Substitutions in a minibinder against an LtfC/p132/Gp6 beta-sandwich protein

Target sequence: MMNTSRSWNPEIPWRGLTIYKGQDIDIAFRLRLAQRDDDGRIIARVLWTPPDGTTAYFEAYGKGHAPIQIPCNLDGSQVSTHIERTVLDTIDNGDEFWLWIKTPDTTNGNPKPMTRGPVTRVDPPSA

Starting binder sequence: HDEIERIQVFTEPDGIRTITVIVPFDEYHKDYVPTTIIVPAGEDKTYIGTEIVNGKTYRVIIEAKKGEIPDVEVVEL

Here is the predicted structure of the unmutated complex.
Amino acid sequence: MMNTSRSWNPEIPWRGLTIYKGQDIDIAFRLRLAQRDDDGRIIARVLWTPPDGTTAYFEAYGKGHAPIQIPCNLDGSQVSTHIERTVLDTIDNGDEFWLWIKTPDTTNGNPKPMTRGPVTRVDPPSA
Amino acid sequence: HDEIERIQVFTEPDGIRTITVIVPFDEYHKDYVPTTIIVPAGEDKTYIGTEIVNGKTYRVIIEAKKGEIPDVEVVEL
């Protein structure tokens, strides 16, 4: 049987992203499912390959701008994006970023957050 | 809970890459240690290191090839 649709676990990690003025970022996420025994103990962490037709996107939210949406590449269990400094510099300190995934609508494929967190903007040191 | 590892690459204008790998070591994501390496411009780099988190030992392997997202392996020892 081919991989079946599997929704991301509903508990969403809260984890910040630090960004620096004047720099590009390549960011990648590798997705793993926790497998548990009958006692709830994690016995394995296995790579999850989303079903074909899955899309993912990075989104930044702030009061001073419309949401900034950047599509991601999916390759097996890896979600990645490249954000140019011209875009990254428009994301403000204190914004929130969200990483969204949308599986195909074969079972109930609404977009789901994979991770989210606050953005911390740090100026690079002067040369 | 399902887990996400994060690989970040900040590229300076001169091509120096700062690579940070963030691996959650518990389901609440509060007991993780980022591994950061610096790759000189125009170079590839292999990093092999050990992280001890919450009494468990992990080997972290980072293969940083120019022009690619780094390849990361984290293995509990």

The target is an LtfC/p132/Gp6 beta-sandwich domain-containing protein from Nymbaxtervirinae, possibly a single domain of it. The 77-residue minibinder lays its first strand alongside a target strand, with binder residues 3, 5, 7 and 9 making backbone hydrogen bonds to target Arg32, Arg30, Ala28 and Asp26. The intervening binder side chains face a largely hydrophobic surface that includes target Ile25, Ile27, Phe29, Leu31 and Met114. Target loops add Arg15, Arg36 and Arg45 around the edges.

All the complexes here are computed, and each effect on binding is judged from those predictions, with nothing measured. Each round modifies the incumbent, the best design so far, and is compared with it. Substitutions are always in the binder.

1. Arg6→Tyr replaces a first-strand arginine that hydrogen-bonds to the backbone of target Arg15 and Gly16 and lies against Arg15, Ile27 and Phe29. Predicted affinity falls, and the starting design stays. The variant cannot be placed reliably on the target, but a rigid ring probably cannot reproduce arginine's reach and hydrogen bonding to that loop.

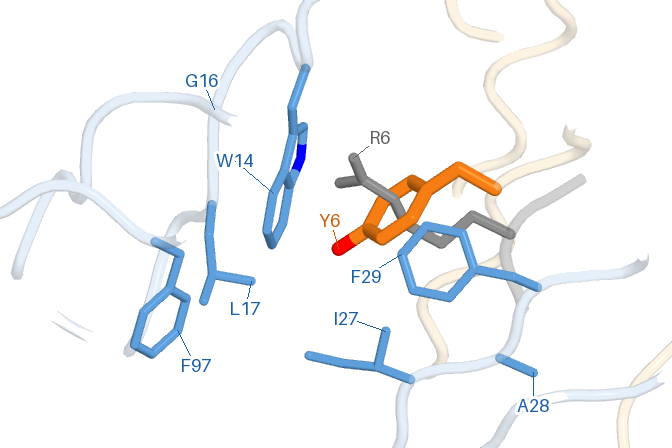
Arg6→Tyr, with the old side chain in gray, the new one in orange, and target residues including Gly16, Ile27 and Phe29 in blue. Each close-up shows one of several predicted models, with close polar atoms joined by dashes; a bond that most other predictions lack is treated as absent in the text.

2. Tyr32→Thr shortens a third-strand side chain that rests against target Arg15. Predicted affinity is essentially unchanged, so Tyr32 is retained. Threonine makes no consistent target contact, which suggests that the ring's contact with the arginine contributes little.

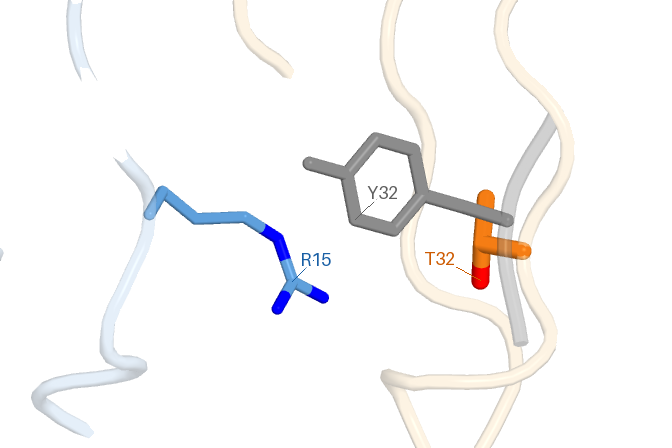
Tyr32→Thr beside target Arg15.

3. Glu3→Met alters a residue that pairs with the backbone of target Arg32 and forms a salt bridge with target Arg45. Predicted affinity rises sharply, and this variant becomes the incumbent. Methionine keeps the pairing and lies against target Ala34, Ile42 and Arg45, while binder Glu5 takes up a salt bridge to Arg45 and the backbone of binder Pro24 hydrogen-bonds to it. A flexible nonpolar chain seems to suit this small hydrophobic patch, especially as the arginine finds other polar partners.

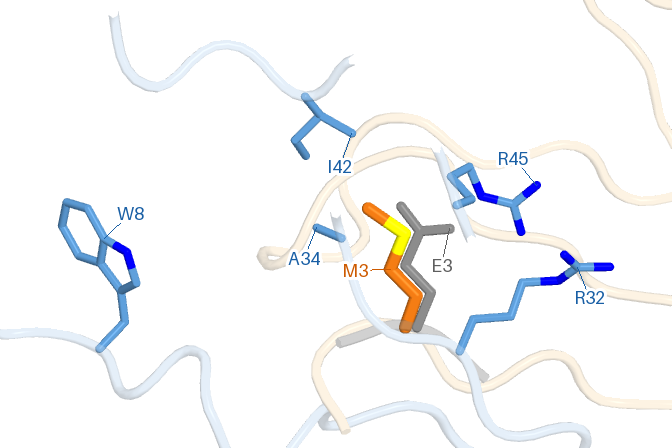
Glu3→Met among target Arg32, Ala34, Ile42 and Arg45.

4. Gln8→Phe and Val9→Tyr come together in the first strand, where Gln8 touches target Ile25 and Ile27 and Val9 pairs with the backbone of target Asp26. There is a large fall in predicted affinity, and neither is kept. No dependable binding arrangement emerges. The added aromatic bulk may disturb the strand pairing, but this round cannot separate the two substitutions.

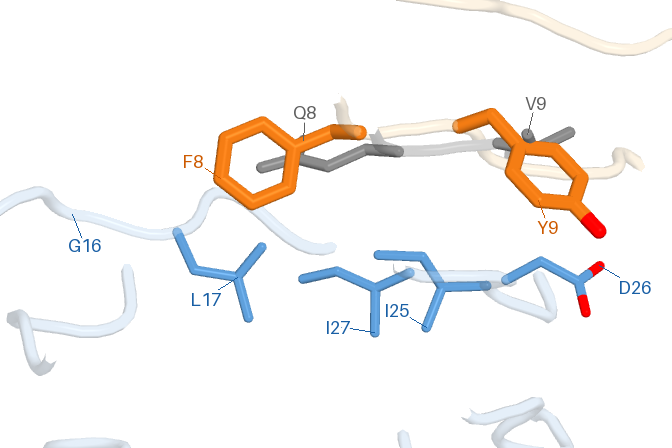
Gln8→Phe and Val9→Tyr laid onto the earlier design's pose, near target Leu17, Ile25, Asp26 and Ile27.

5. Glu5→Ile removes a first-strand carboxylate that forms salt bridges with target Arg30, Arg32 and Arg45. Predicted affinity falls, leaving the incumbent in place. Isoleucine preserves the backbone pairing with Arg30 and still touches Arg30 and Arg32, and nearby hydrogen bonds from the binder's backbone rearrange. The likely cost is the loss of a negative charge amid these arginines.

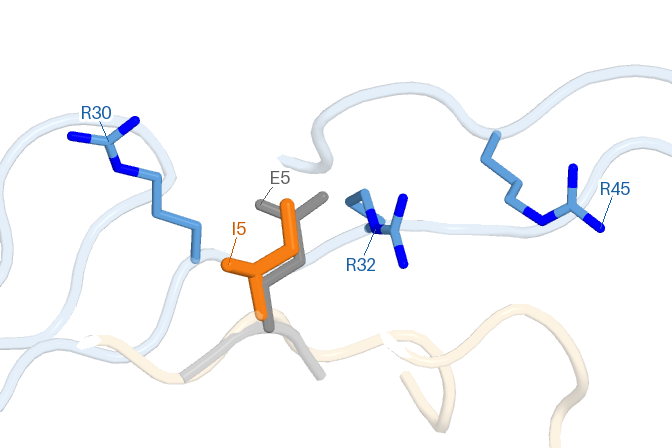
Glu5→Ile with target Arg30, Arg32 and Arg45.

6. Glu5→Phe puts an aromatic ring in place of the same glutamate, the partner of target Arg30, Arg32 and Arg45. Predicted affinity falls steeply, and Glu5 stays. The modelled complex is too uncertain to read contacts from. Rings can stack against arginine, but here extra bulk plausibly compounds the loss of charge.

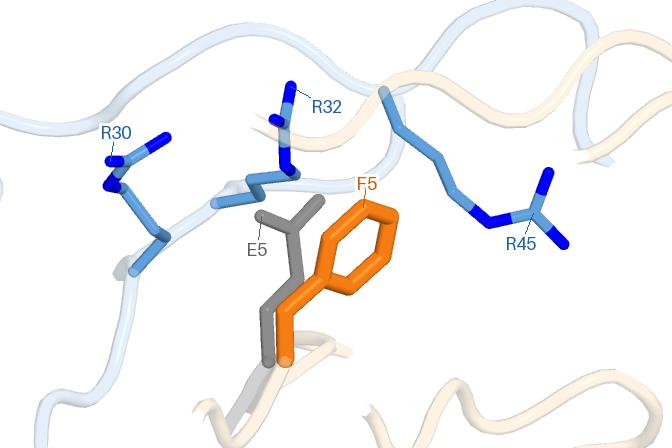
Glu5→Phe with target Arg30, Arg32 and Arg45.

7. Arg59→Lys exchanges basic residues on the binder's fifth strand, at a position with no persistent target contact. Predicted affinity holds level and the incumbent stands. Lysine also stays clear of the target, so this conservative change probably leaves the interface undisturbed.

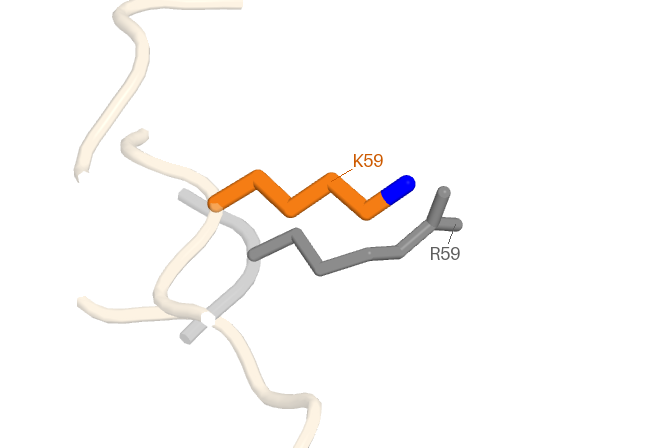
Arg59→Lys, with no target residue near enough to be drawn.

8. Asp2→Ile and Phe10→Ser act near opposite ends of the first strand. Asp2, in the loop just before it, only grazes target Pro13, Arg32 and Leu33, while Phe10 lies against target Ile19, Tyr20, Gln23 and Ile25. Predicted affinity rises, and both substitutions enter the incumbent. Ile2 settles against target Leu31, Trp48 and Met114, whereas Ser10 retains only Tyr20. Binder Gln8 gains a hydrogen bond to the backbone of target Thr18, and binder Glu5 loses its salt bridge to target Arg30. The new hydrophobic contact is an attractive explanation, but neither substitution can be credited alone.

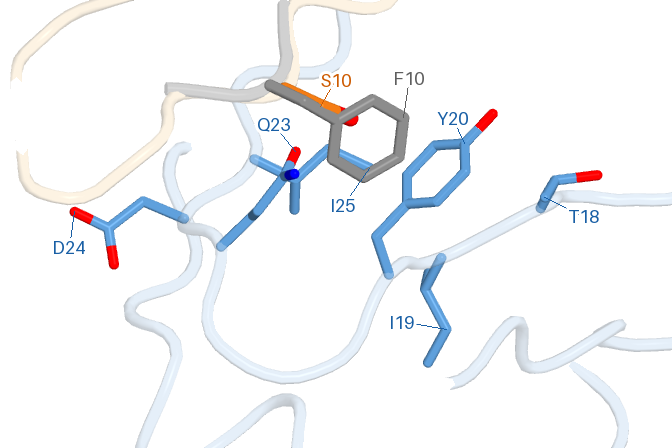
Phe10→Ser near target Ile19, Tyr20, Gln23 and Ile25.

9. Val9→Tyr now comes by itself, at the residue that pairs with the backbone of target Asp26. Predicted affinity falls a long way, so valine remains. Tyrosine keeps that pairing and leans on Asp26, but binder Thr11 loses its backbone pairing with target Asp24, and binder Ser10 leaves target Tyr20. Despite some new polar contacts elsewhere, the larger side chain appears to unsettle the end of the strand, which could also have contributed in round 4.

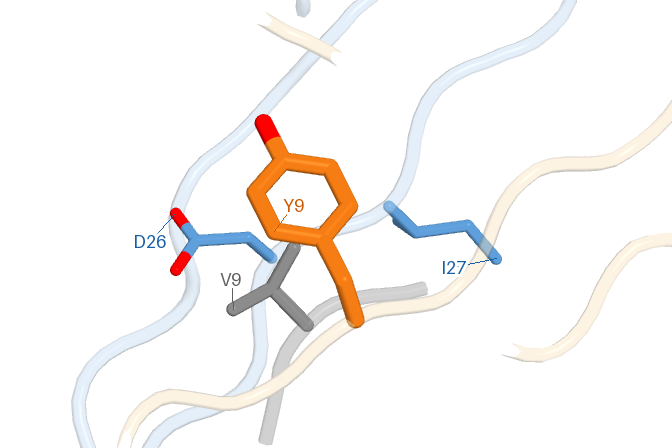
Val9→Tyr beside target Asp26 and Ile27.

10. Ile2→Val trims a carbon from the side chain that meets target Leu31, Trp48 and Met114. Predicted affinity scarcely moves, and the incumbent keeps Ile2. Valine reaches the same residues, so either branched hydrophobic side chain seems adequate for this patch.

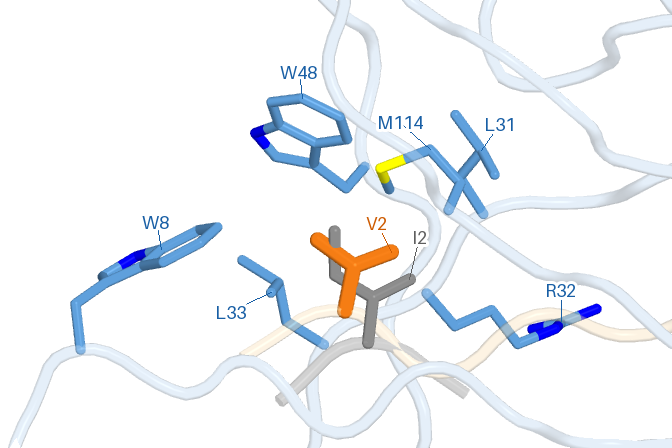
Ile2→Val among target Leu31, Trp48 and Met114.

11. Gln8→Lys changes a residue that touches target Leu17 and Ile25 and hydrogen-bonds to the backbone of target Thr18. With predicted affinity about the same, Gln8 stays. Lysine keeps the Leu17 contact and the hydrogen bond, suggesting that another long hydrogen-bond donor can serve here.

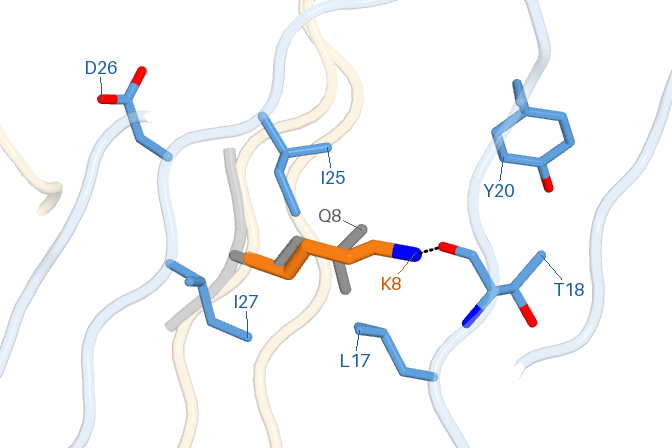
Gln8→Lys near target Leu17, Thr18 and Ile25.

12. Phe25→Leu replaces a ring in a binder loop that rests on target Arg45. Predicted affinity rises, making this the new incumbent. Leu25 hydrogen-bonds to Arg45 through its backbone, and binder Ile69 gains contact with target Asp26, although binder Ile2 and Ile4 lose touch with target Met114 and Thr115, respectively. The smaller side chain may let the loop present its backbone to the arginine more comfortably.

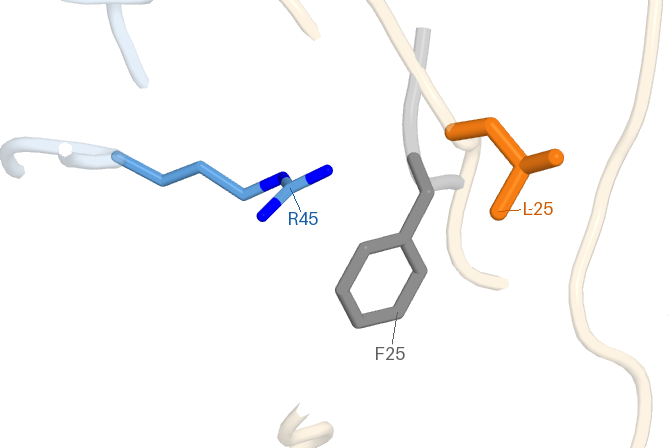
Phe25→Leu beside target Arg45.

13. Arg6→Leu is paired with Pro70→Asn. Arg6 hydrogen-bonds to the backbone of target Arg15 and Gly16 and contacts Arg15, Ile27, Phe29 and Phe97, while Pro70, in a binder loop, just brushes target Arg30. Predicted affinity falls heavily, and the pair is dropped. Leu6 reaches only Phe29, Asn70 remains marginal, and binder Thr11 loses its pairing with target Asp24. Losing the arginine is the likelier cause, in keeping with round 1, though replacing a proline could also loosen its loop.

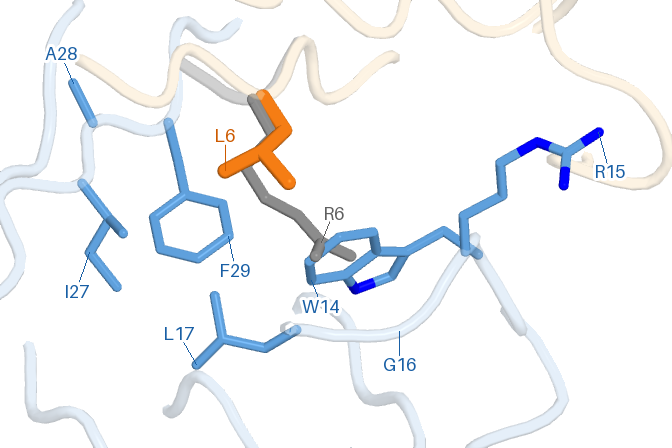
Arg6→Leu with target Arg15, Gly16, Ile27 and Phe29.

14. His29→Ser shrinks a loop residue that sits against target Pro13. The result is a fall in predicted affinity, so His29 is kept. Serine still touches Pro13 and adds a backbone hydrogen bond to target Arg15, while binder Ile69 parts from target Asp26. These contacts do not clearly explain the result, though histidine's ring may cover the proline better.

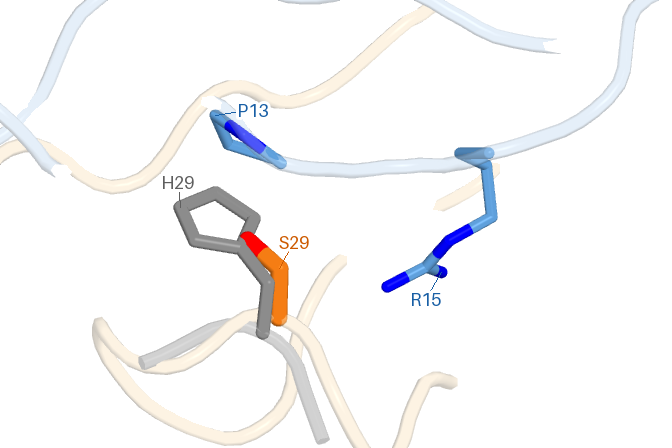
His29→Ser beside target Pro13 and Arg15.

15. Glu5→Asp shortens the acid that, in this incumbent, pairs with the backbone of target Arg30 and forms a salt bridge with target Arg32. Predicted affinity is little changed, and glutamate stays. Aspartate keeps the pairing and bridges to both arginines, while binder Asp71 loses its salt bridge to Arg30. Taken with the isoleucine and phenylalanine variants, this suggests that charge matters more here than exact length.

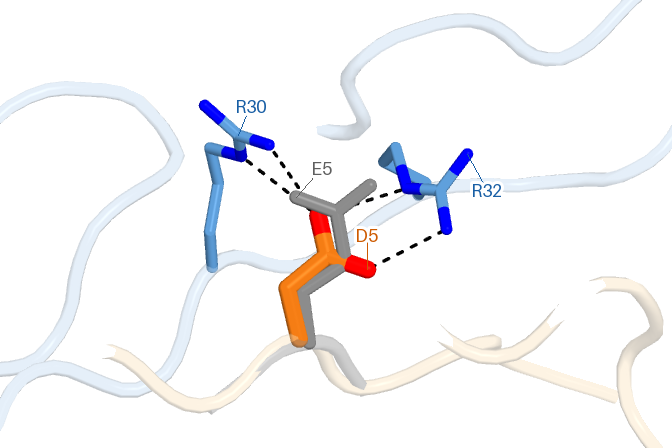
Glu5→Asp with target Arg30 and Arg32.

16. His1→Asp and Met3→Glu add acids near the binder's amino terminus. His1 makes only glancing contact with target Asn9 and Leu33, whereas Met3 lies against target Arg32, Ala34 and Arg45. Predicted affinity falls sharply, and the incumbent is unchanged. Asp1 gains backbone pairing with Ala34, and Glu3 forms a salt bridge with Arg45 but keeps only its backbone bond to Arg32. Round 3 points to the loss of methionine as a likely cause, although the share due to Asp1 is unknown.

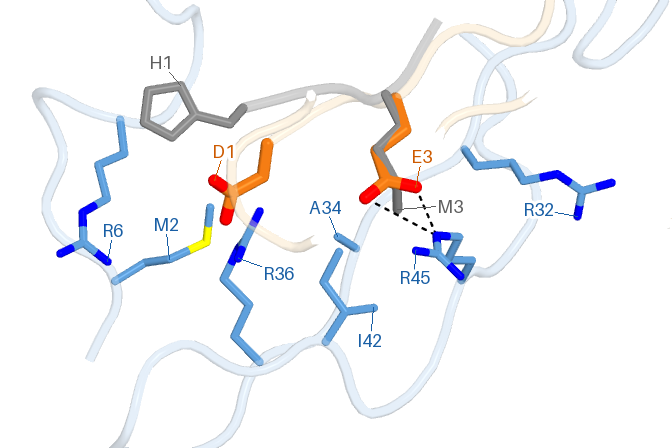
His1→Asp and Met3→Glu near target Arg32, Ala34, Arg36, Ile42 and Arg45.

17. Glu12→Lys reverses a charge at the far end of the first strand, where the side chain touches target Gln23. No appreciable change in predicted affinity follows, and Glu12 is retained. Lysine touches Gln23 too, and that neutral partner presumably has little preference for either charge.

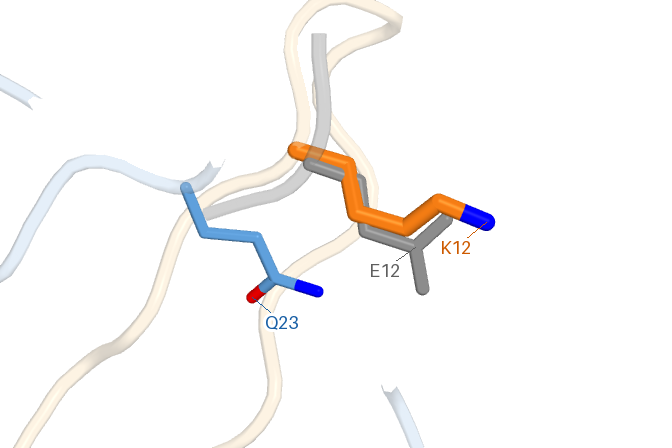
Glu12→Lys beside target Gln23.

18. Glu27→His replaces a loop acid that forms a salt bridge with target Arg36. Predicted affinity falls, and the substitution is not carried forward. Histidine hydrogen-bonds to Arg36, and some contacts shift along the binder's first strand. A mostly neutral hydrogen-bond partner is probably a poorer match for this arginine than a carboxylate.

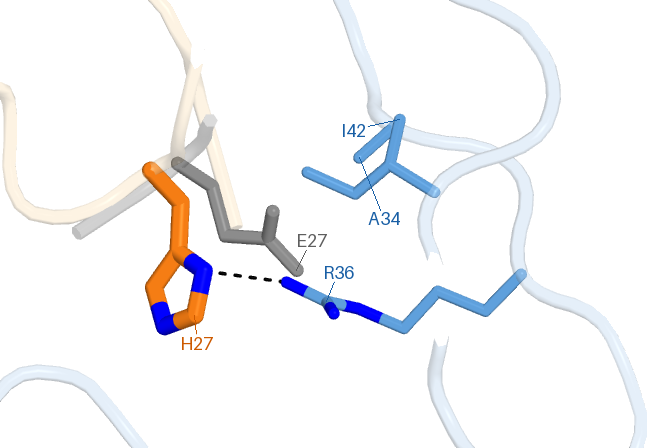
Glu27→His near target Ala34, Arg36 and Ile42.

The best design overall is the incumbent from round 12, which carries Asp2→Ile, Glu3→Met, Phe10→Ser and Phe25→Leu. Its predicted affinity is far above that of the starting design, and its interface is modelled with confidence.

Final binder sequence: HIMIERIQVSTEPDGIRTITVIVPLDEYHKDYVPTTIIVPAGEDKTYIGTEIVNGKTYRVIIEAKKGEIPDVEVVEL

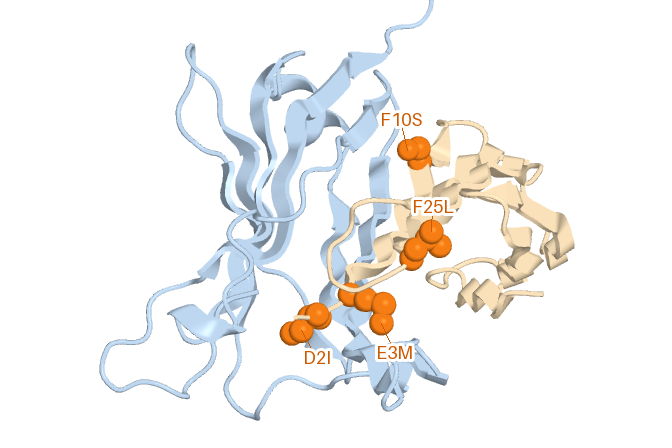
The whole final complex, with the target in pale blue, the binder in pale orange, and side chains that differ from the start as orange spheres.

The predictions favor a binder whose first strand pairs with the target from Asp24 to Arg32, through the backbone of binder positions 3, 5, 7, 9 and 11. Near the amino terminus they favor nonpolar side chains. Methionine at position 3, against target Ala34 and Arg45, gives the clearest single gain. Isoleucine or valine at position 2 covers target Leu31 and Trp48, and binder Ile4, which is never varied, meets target Phe29, Leu31 and Met114.

Charge is favored at particular places: arginine at binder position 6 to reach the backbone of target Arg15 and Gly16, either acid at position 5 for target Arg32, and glutamate at position 27 for target Arg36. In the binder's loop, leucine is preferred to phenylalanine at 25 and histidine to serine at 29. Position 8 accepts glutamine or lysine as a donor to target Thr18, serine at 10 is supported only in company with the change at 2, and positions 12, 32 and 59 tolerate the substitutions tried.

The predictions argue against tyrosine at binder position 9, hydrophobic replacements at 5, and giving up the arginine at 6. They also caution against adding acids simply because the site is rich in arginine: at position 3, glutamate makes its salt bridge, yet predicted affinity is much higher with methionine.